Interviewer: What is the target?

Designer: A nuclear transport factor 2 family protein from Actinomycetes, possibly just one domain of it.

Interviewer: And the site?

Designer: A patch of helices, strands and loops, mixing charged and hydrophobic side chains. All structures and binding effects here come from computation, not measurement.

Interviewer: The target sequence is MATSTPTARTDIAAALTDLLLTPGLELTEAVERHFAPDYRQRTDGRWDDRDEFMAHIAHLRTIVAGGSVQVLDEVAQGDRYADRHIIDVAKTDGSTVRTEVYLFGEFAPDGRFRRIEEATLMIEGADADRNLGSAR

The starting antibody Fv is VH: EVQLQQSGPELVRPGASMKISCKASGYTFTFLNMNWVKQSHGKNLEWIGLIRPYSGKTSYNQKFKGKATLTVDKSSSTAYMELLSLTSEDSAVYYCARDDWFYLVGEASFYWGQGTTLTVSS VL: QAVVTQESALTTSPGETVTLTCRSSTGAVTALDHANWVQEKPDHLFTGLIGGTSIRNPGVPARFSGSLIGDKAALTITGAQTEDEAIYFCALDHDHRWVFGGGTKLTVL

A model of the two together, with the target as the first chain:
């Protein structure tokens, strides 16, 4: 066994806060802090590699003026992780969006996320009726 | 406002190469994928590939590997597509296009350049 | 590779509701196909309408909506207007790779 001191695992709320809710923190620093070099993410059935993920967050940073993250359920065992959380976003145009997120993840040996697969459920906001449970 | 301004129409000879430019404005160029699309005979659309401006990494439709080369110049916010070994089958209108939809904010973003007409004739 | 199929042409009248569809040869179109819709007007003017099945581009009029209906993606124009006469393409987005349909010519008389 190579270590007697556990490497701190990335906290999902801290990661999301650094990505979206910490003015002045450079995007590359936020991503390097919490996500491994081989990170990839599947959101709502579409895979993003690390470049696409970073590009997506960069764009969100131009829209998000503030918000909060609330973790509702969370479990971890070994290198596997899962949570359910709420993200509230205040947009620069004054509107707000509330999204519930369900995810499974995997940690790299250094404690950063290597992979996240997630589904999102917008429960308040302009796009709330795209949920599959809404009448169309 | 997002705008994608492409270079003008080209008339080239078979066997030549040519490069189409796509200058972006109204967003931070280095972050979003730039896609390229071929429109043949004024109707059929085919995805050629994309480039991720931050890293320069590319992904191509297999049909266009060896035909198209995608690059970017971050300092001028310009994407380029070079078409190699041109034949009459390459005559088409070519578009750069930027798209995504953004989870957590409920916004889509799907913009196209005005197109570049390429005519290959002997 | 999937073949994406759309009606070749549809005709409607101002004020009417019209629905354009987008079908995949590999099976039902679902939320995982992330259907996009674009409008082509004369002089090769492409305007993005809908991304991710149902999300409108900023500035797109509310009469345009995207959805899944049965095993197809759909673009519905509620209260069509004469300026909506155009060609409409759907594209399925699989991990940032696009597959286009053949386009639907919509005529508004």
């Amino acid at each position: 066994m190579a270590t007697s001191t556990p490497t701190a695992r990335t906290d999902i709320a801290a990661a999301l806060t650094d990505l979206l809710l910490t003015p002045g923190l450079e995007l590359t620093e936020a991503v390097e802090r919490h996500f491994a070099p081989d990170y990839r993410q599947r959101t709502d059935g579409r895979w993003d590699d690390r470049d696409e993920f970073m590009a997506h967050i960069a764009h969100l940073r131009t829209i998000v003026a503030g918000g909060s993250v609330q973790v509702l359920d969370e479990v971890a065992q070994g290198d596997r992780y899962a949570d359910r959380h709420i993200i509230d976003v205040a947009k620069t145009d004054g509107s707000t969006v509330r999204t519930e997120v369900y995810l499974f993840g995997e940690f790299a040996p250094d404690g950063r996320f290597r992979r996240i697969e997630e589904a999102t459920l917008m429960i308040e906001g302009a796009d709330a009726d795209r949920n599959l449970g809404s009448a169309r | 406002e997002v705008q994608l301004q492409q270079s003008g129409p080209e008339l080239v000879r078979p066997g030549a190469s040519m490069k189409i430019s796509c200058k972006a404005s109204g967003y931070t160029f280095t972050f979003l994928n730039m896609n390229w699309v071929k429109q043949s005979h004024g109707k059929n659309l085919e995805w050629i590939g994309l480039i991720r401006p931050y890293s320069g990494k590319t992904s191509y439709n297999q049909k266009f590997k060896g035909k198209a080369t995608l690059t970017v110049d971050k300092s001028s916010s310009t994407a380029y597509m070079e078409l190699l070994s041109l034949t009459s089958e390459d005559s088409a209108v070519y578009y750069c296009a930027r798209d995504d939809w953004f989870y957590l904010v409920g916004e889509a973003s799907f913009y196209w350049g005005q197109g570049t007409t390429l005519t290959v004739s002997s | 590779q999937a073949v994406v199929t759309q009606e070749s042409a549809l005709t409607t009248s101002p004020g009417e509701t019209v629905t354009l569809t987008c079908r995949s040869s590999t099976g039902a179109v679902t939320a995982l196909d992330h259907a996009n819709w674009v409008q082509e007007k004369p002089d090769h003017l492409f305007t993005g309408l809908i991304g991710g099945t149902s999300i409108r581009n900023p500035g797109v009029p509310a009469r345009f909506s995207g959805s899944l209906i049965g095993d197809k993606a759909a673009l519905t124009i509620t209260g069509a207007q004469t300026e909506d006469e155009a060609i409409y393409f759907c594209a399925l987005d699989h991990d940032h790779r696009w597959v286009f349909g053949g386009g639907t010519k919509l005529t508004v008389l």

How are residues identified?

Designer: Numbering is sequential along each chain. Antibody residues are marked heavy or light; the rest are the target's.

Interviewer: The first step makes light Ala31Trp/His34Asp in CDR-L1. What happens?

Designer: Predicted binding is much weaker, so the starting design stays. Light Ala31 has no steady contact, while light His34 hydrogen-bonds to the Asp44 backbone and rests against Arg46. The changed antibody cannot be placed reliably, so the cause is uncertain.

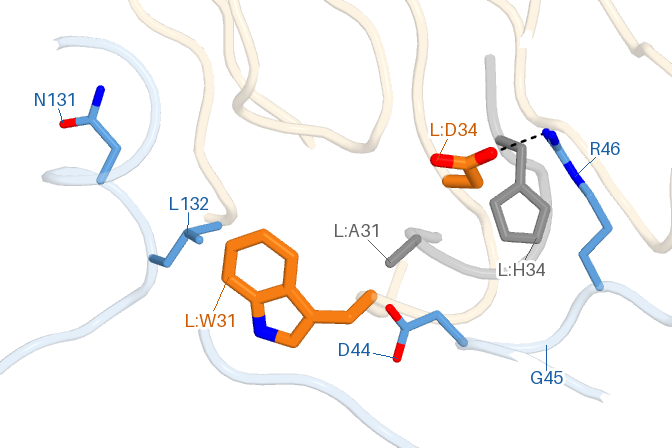
Light His34Asp/Ala31Trp near target Asp44, Gly45 and Arg46, with old side chains gray, new ones orange and target residues blue. The close-ups each come from a single predicted structure, whose polar contacts are dashed; the text follows the consensus of the predictions, so the two can differ.

Interviewer: What about heavy Arg52Lys/Asp100Glu, in CDR-H2 and CDR-H3?

Designer: Predicted binding is about the same, and neither is kept. Heavy Lys52 preserves the salt bridges to Asp49 and Glu52, and heavy Glu100 the one to Arg46. Conserving the charges seems sufficient here.

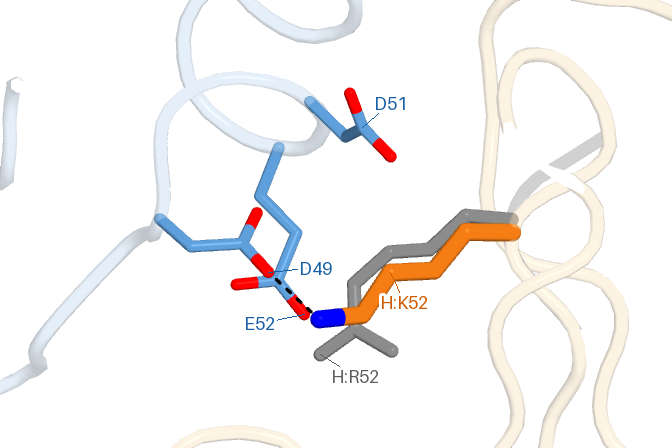
Heavy Arg52Lys with target Asp49, Asp51 and Glu52.

Interviewer: And heavy Tyr103Arg, in CDR-H3?

Designer: The calculation favors it, making this the best design so far. The tyrosine hydrogen-bonds to Gln41 and lies against Thr43 and His56; the arginine only grazes Asp44, Thr120, Met122 and their neighbors. Heavy Lys57 gains a salt bridge to Asp49, so the benefit may be partly indirect.

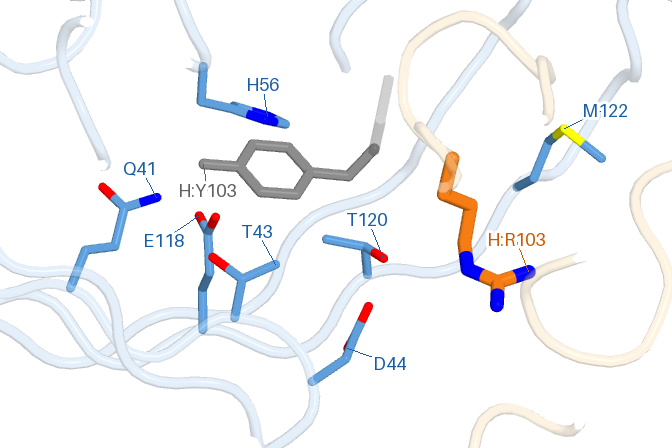
Heavy Tyr103Arg with target Gln41, Asp44, His56 and Met122.

Interviewer: Next come heavy Phe31Tyr in CDR-H1 and light His94Ser in CDR-L3.

Designer: Predicted binding is stronger, and both carry forward. The heavy-chain ring stays against Ala58 and His59 but leaves Thr62, and neither residue at light 94 steadily touches the target. The contacts don't explain the gain.

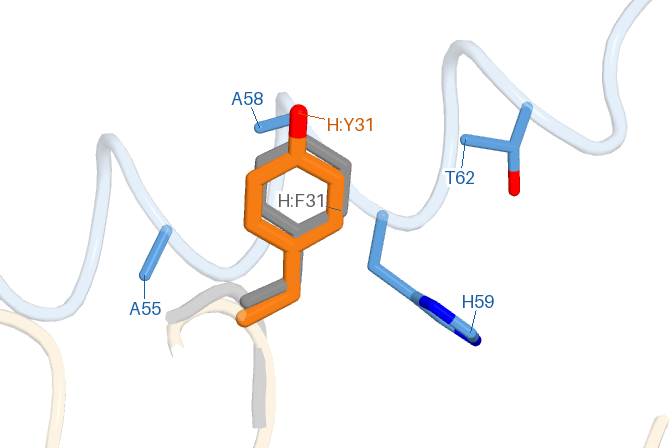
Heavy Phe31Tyr with target Ala58, His59 and Thr62.

Interviewer: How does heavy Tyr31Phe/Phe102Pro with light His96Lys fare?

Designer: It is strongly disfavored by the calculation and dropped. Heavy Phe31 regains Thr62, but proline in CDR-H3 loses heavy Phe102's contact with His56, His59 and Leu60. In CDR-L3, light Lys96 pairs with Asp48 and Glu52 yet puts positive charge beside Arg46. The pose shifts, and heavy Asp100 loses Arg46. Lost packing and repulsion could both contribute.

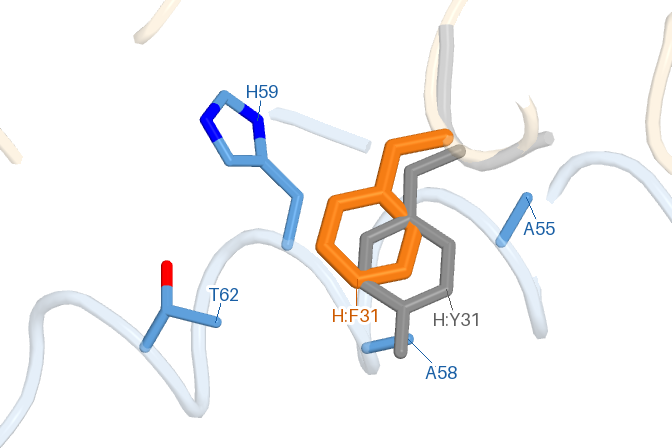
Heavy Tyr31Phe with target Ala58, His59 and Thr62.

Interviewer: What of heavy Leu32Ile/Leu104Ser with light Asp95Asn?

Designer: Predicted binding weakens, so they are set aside. Heavy Ile32 still meets His59. In CDR-H3, heavy Ser104 trades hydrophobic contact with Ile87 for a backbone hydrogen bond to Thr99, while light Asn95 in CDR-L3 loses the bond to Trp47's backbone. The pose also moves, making blame hard to assign.

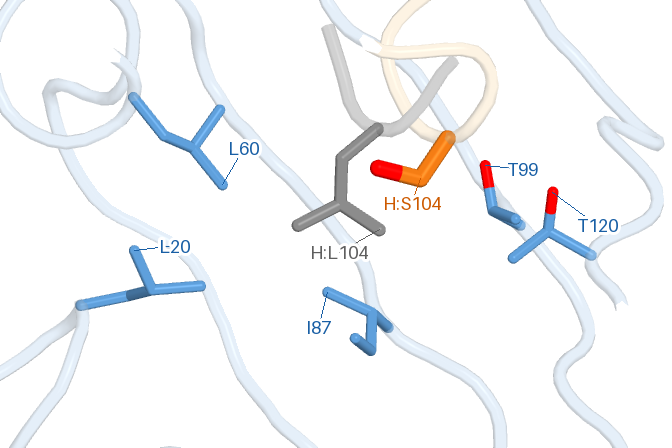
Heavy Leu104Ser with target Ile87, Thr99 and Thr120.

Interviewer: Suppose heavy Tyr31Arg joins light Leu32Asp, both in CDR1 loops?

Designer: Modelled binding is much weaker, and neither stays. Heavy Arg31 still touches Ala58 and His59. Light Leu32 rests against Asp44, whereas its replacement meets Gly45. An acid may be unwelcome so near Asp44, though neither change is isolated.

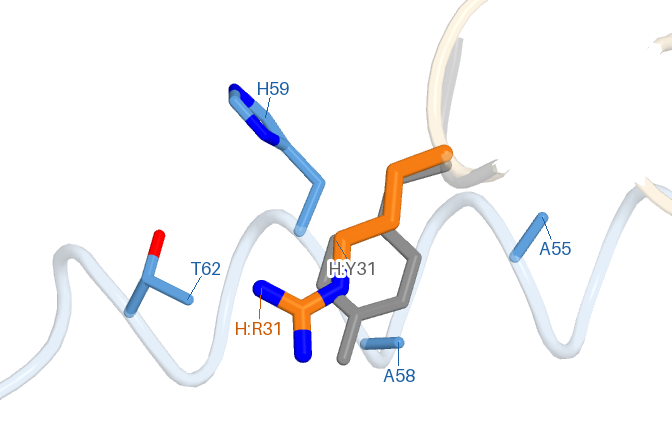
Heavy Tyr31Arg with target Ala58 and His59.

Interviewer: And heavy Asp100Glu/Leu104Val/Val105Thr, all in CDR-H3?

Designer: The calculation disfavors the set, which is discarded. Heavy Glu100 now bonds to His59 instead of Arg46. Heavy Val104 keeps Ile87 and adds Leu60. Heavy Thr105 retains valine's contacts, including a backbone bond to Lys91, but brings a hydroxyl toward hydrophobic Leu60 and Ile63. That or the lost salt bridge may be costly.

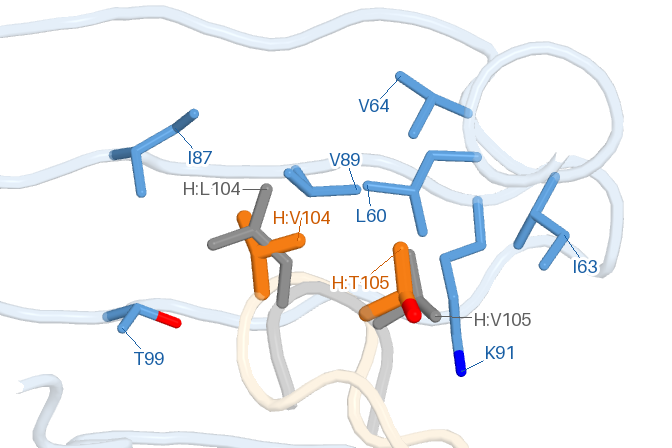
Heavy Val105Thr/Leu104Val with target Leu60, Ile63, Ile87 and Lys91.

Interviewer: What does heavy Asn33Lys do in CDR-H1?

Designer: It leaves predicted binding essentially unchanged and isn't kept. The asparagine has no steady contact; the lysine approaches the like-charged Arg46. Light Asp93 gains a salt bridge to that arginine, perhaps offsetting the repulsion.

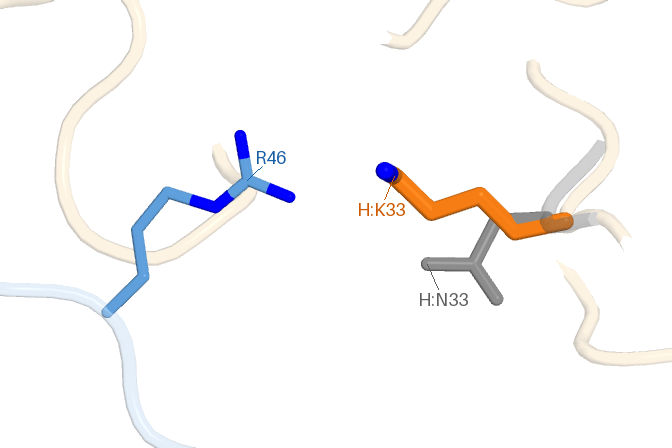
Heavy Asn33Lys with target Arg46.

Interviewer: Now take heavy Tyr54Ile/Ser55Asn in CDR-H2, with light Asp95Trp.

Designer: Predicted binding is weaker, so the best design so far stands. Heavy Ile54 keeps Asp51 and Ala55, and heavy Asn55 adds a hydrogen bond to Asp51. Light Trp95 leans on Trp47 without the backbone bond. Heavy Asp100 and light His96 also lose their bonds to Arg46, which plausibly outweighs the addition.

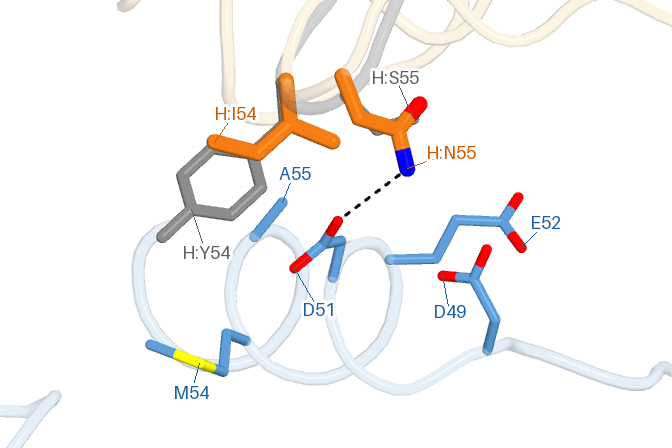
Heavy Tyr54Ile/Ser55Asn with target Asp51 and Ala55.

Interviewer: How about heavy Phe102Tyr alone?

Designer: The calculation is indifferent, and phenylalanine stays. The ring still sits against His56, His59 and Leu60, and a new hydrogen bond to His56 brings no evident benefit. The ring itself probably does the work.

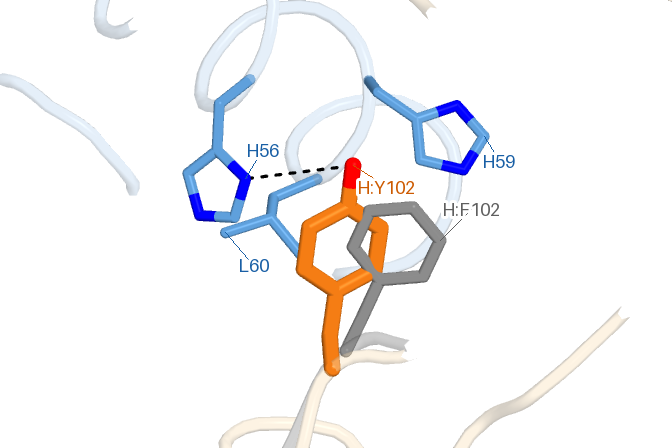
Heavy Phe102Tyr with target His56, His59 and Leu60.

Interviewer: And heavy Asp100Val/Phe102Tyr with light Asp95Ile?

Designer: Predicted binding falls sharply, and the set is dropped. Heavy Tyr102 keeps the ring contacts, but heavy Val100 cannot pair with Arg46, and light Ile95 loses Trp47. Heavy Glu107 also releases Lys91. Since the tyrosine alone is neutral, suspicion falls on removing the acids.

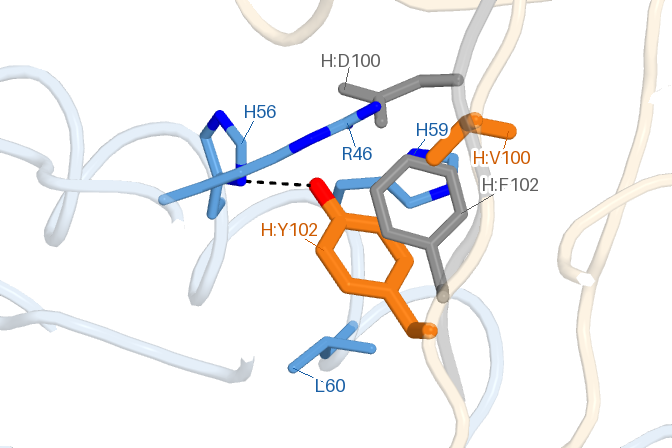
Heavy Phe102Tyr/Asp100Val with target Arg46, His56, His59 and Leu60.

Interviewer: What follows from heavy Ser55Arg, in CDR-H2?

Designer: Weaker predicted binding, so serine remains. It scarcely reaches Asp51, whereas arginine forms a salt bridge there. The contacts don't account for the decline, though a salt bridge need not repay the cost of immobilizing and desolvating a long side chain.

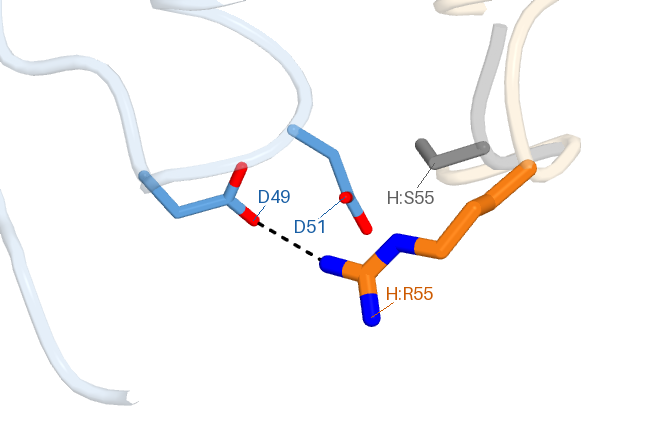
Heavy Ser55Arg with target Asp49 and Asp51.

Interviewer: And light Asp93Trp, in CDR-L3?

Designer: The calculation strongly disfavors it, and it is discarded. The aspartate only brushes Arg46, while tryptophan presses against it. Heavy Asp100 loses its salt bridge to Arg46, and positive heavy Arg52 ends up nearby. Replacing an acid with a bulky ring seems to upset the arginine's surroundings.

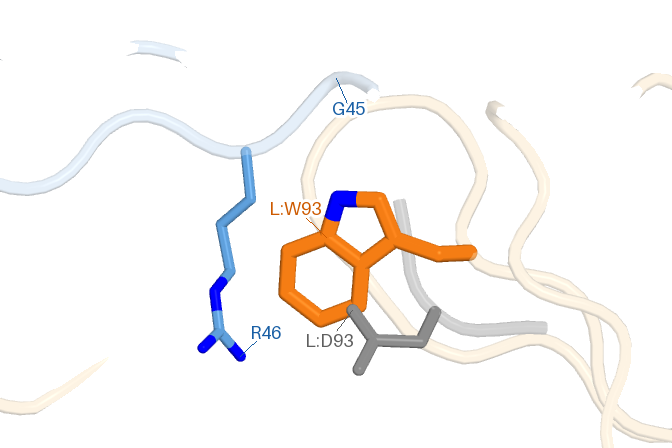
Light Asp93Trp with target Gly45 and Arg46.

Interviewer: What about heavy Tyr31His/Arg103Asn with light His96Gln?

Designer: Predicted binding is stronger, giving a new best design so far. Heavy His31 keeps Ala58 and His59. Heavy Arg103, by now paired with Asp44, gives way to an asparagine that hydrogen-bonds to Thr120 and touches Met122. Light Gln96 loses hydrogen bonds to Arg46 and Asp48 but still lies against Arg46 and bonds to Trp47's backbone. Heavy Asp99 and light Asp93 take over Arg46 from heavy Asp100. No single change can be credited.

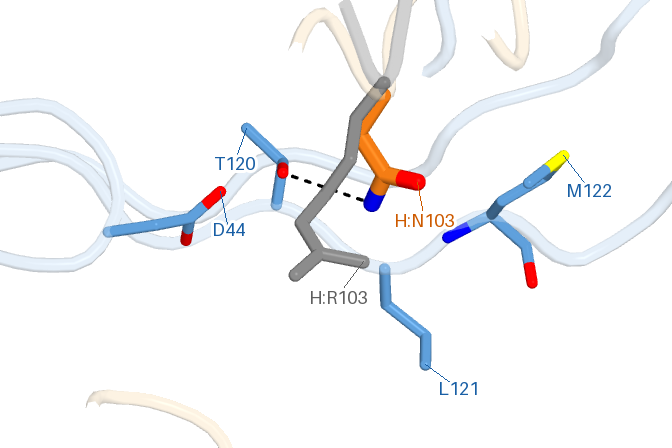
Heavy Arg103Asn with target Asp44, Thr120 and Met122.

Interviewer: From there, what does light Gln96Glu do?

Designer: It is disfavored by the calculation, so glutamine stays. Glutamate makes only marginal contact with Arg46 and Trp47, and neighboring light Asp95 loses Trp47 too. Unlike glutamine, it cannot donate a side-chain hydrogen bond, and nearby Asp48 and Glu52 may repel it.

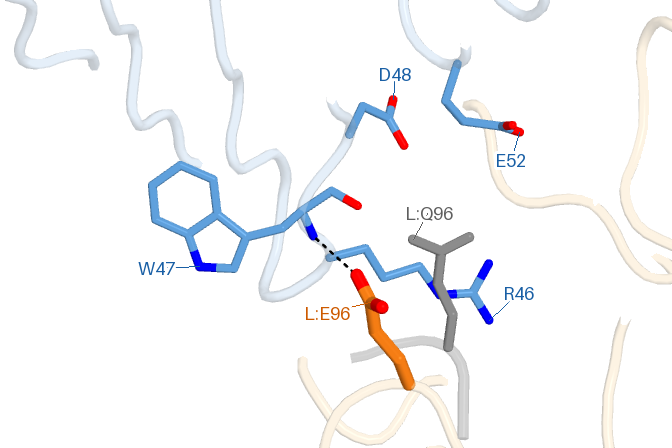
Light Gln96Glu with target Arg46, Trp47, Asp48 and Glu52.

Interviewer: Which design is best overall?

Designer: The one carrying heavy Phe31His/Tyr103Asn and light His94Ser/His96Gln relative to the start. Its predicted binding is much stronger, and its interface is modelled confidently.

Its sequence is VH: EVQLQQSGPELVRPGASMKISCKASGYTFTHLNMNWVKQSHGKNLEWIGLIRPYSGKTSYNQKFKGKATLTVDKSSSTAYMELLSLTSEDSAVYYCARDDWFNLVGEASFYWGQGTTLTVSS VL: QAVVTQESALTTSPGETVTLTCRSSTGAVTALDHANWVQEKPDHLFTGLIGGTSIRNPGVPARFSGSLIGDKAALTITGAQTEDEAIYFCALDSDQRWVFGGGTKLTVL

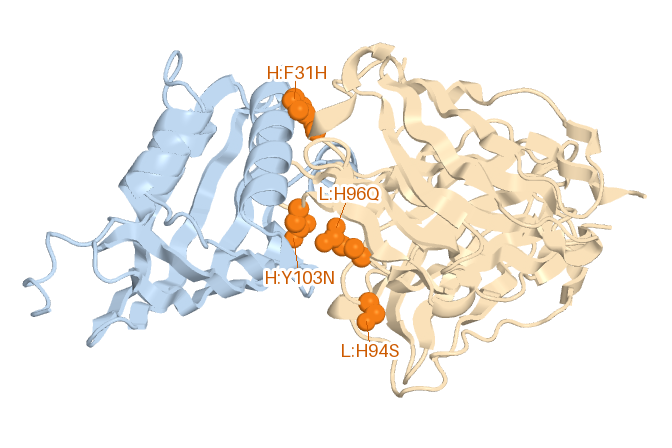
The final complex, with the target pale blue, the antibody pale orange and side chains that differ from the start as orange spheres.

Interviewer: So what does this target want from a binder?

Designer: The predictions favor acidic partners for Arg46, here heavy Asp99 and light Asp93, and hydrogen bonds to Trp47's backbone from light Asp95 and Gln96. They favor an aromatic ring at heavy 102 against His56, His59 and Leu60, with hydrophobic heavy Leu104 and Val105 covering Ile87, Val89, Leu60 and Ile63. Positive heavy Arg52 and Lys57 meet Glu52 and Asp49, and light His34 holds Asp44's backbone. The favored design also has histidine at heavy 31 beside His59, and a small polar residue at heavy 103 reaching Thr120.

The predictions argue against bulk at light 93, an acid at light 96 and arginine at heavy 55. Less certainly, because these changes come in groups, they discourage proline at heavy 102, acids at light 32 or 34, and replacing light Asp95. An extra hydrogen bond or salt bridge does not by itself promise stronger predicted binding.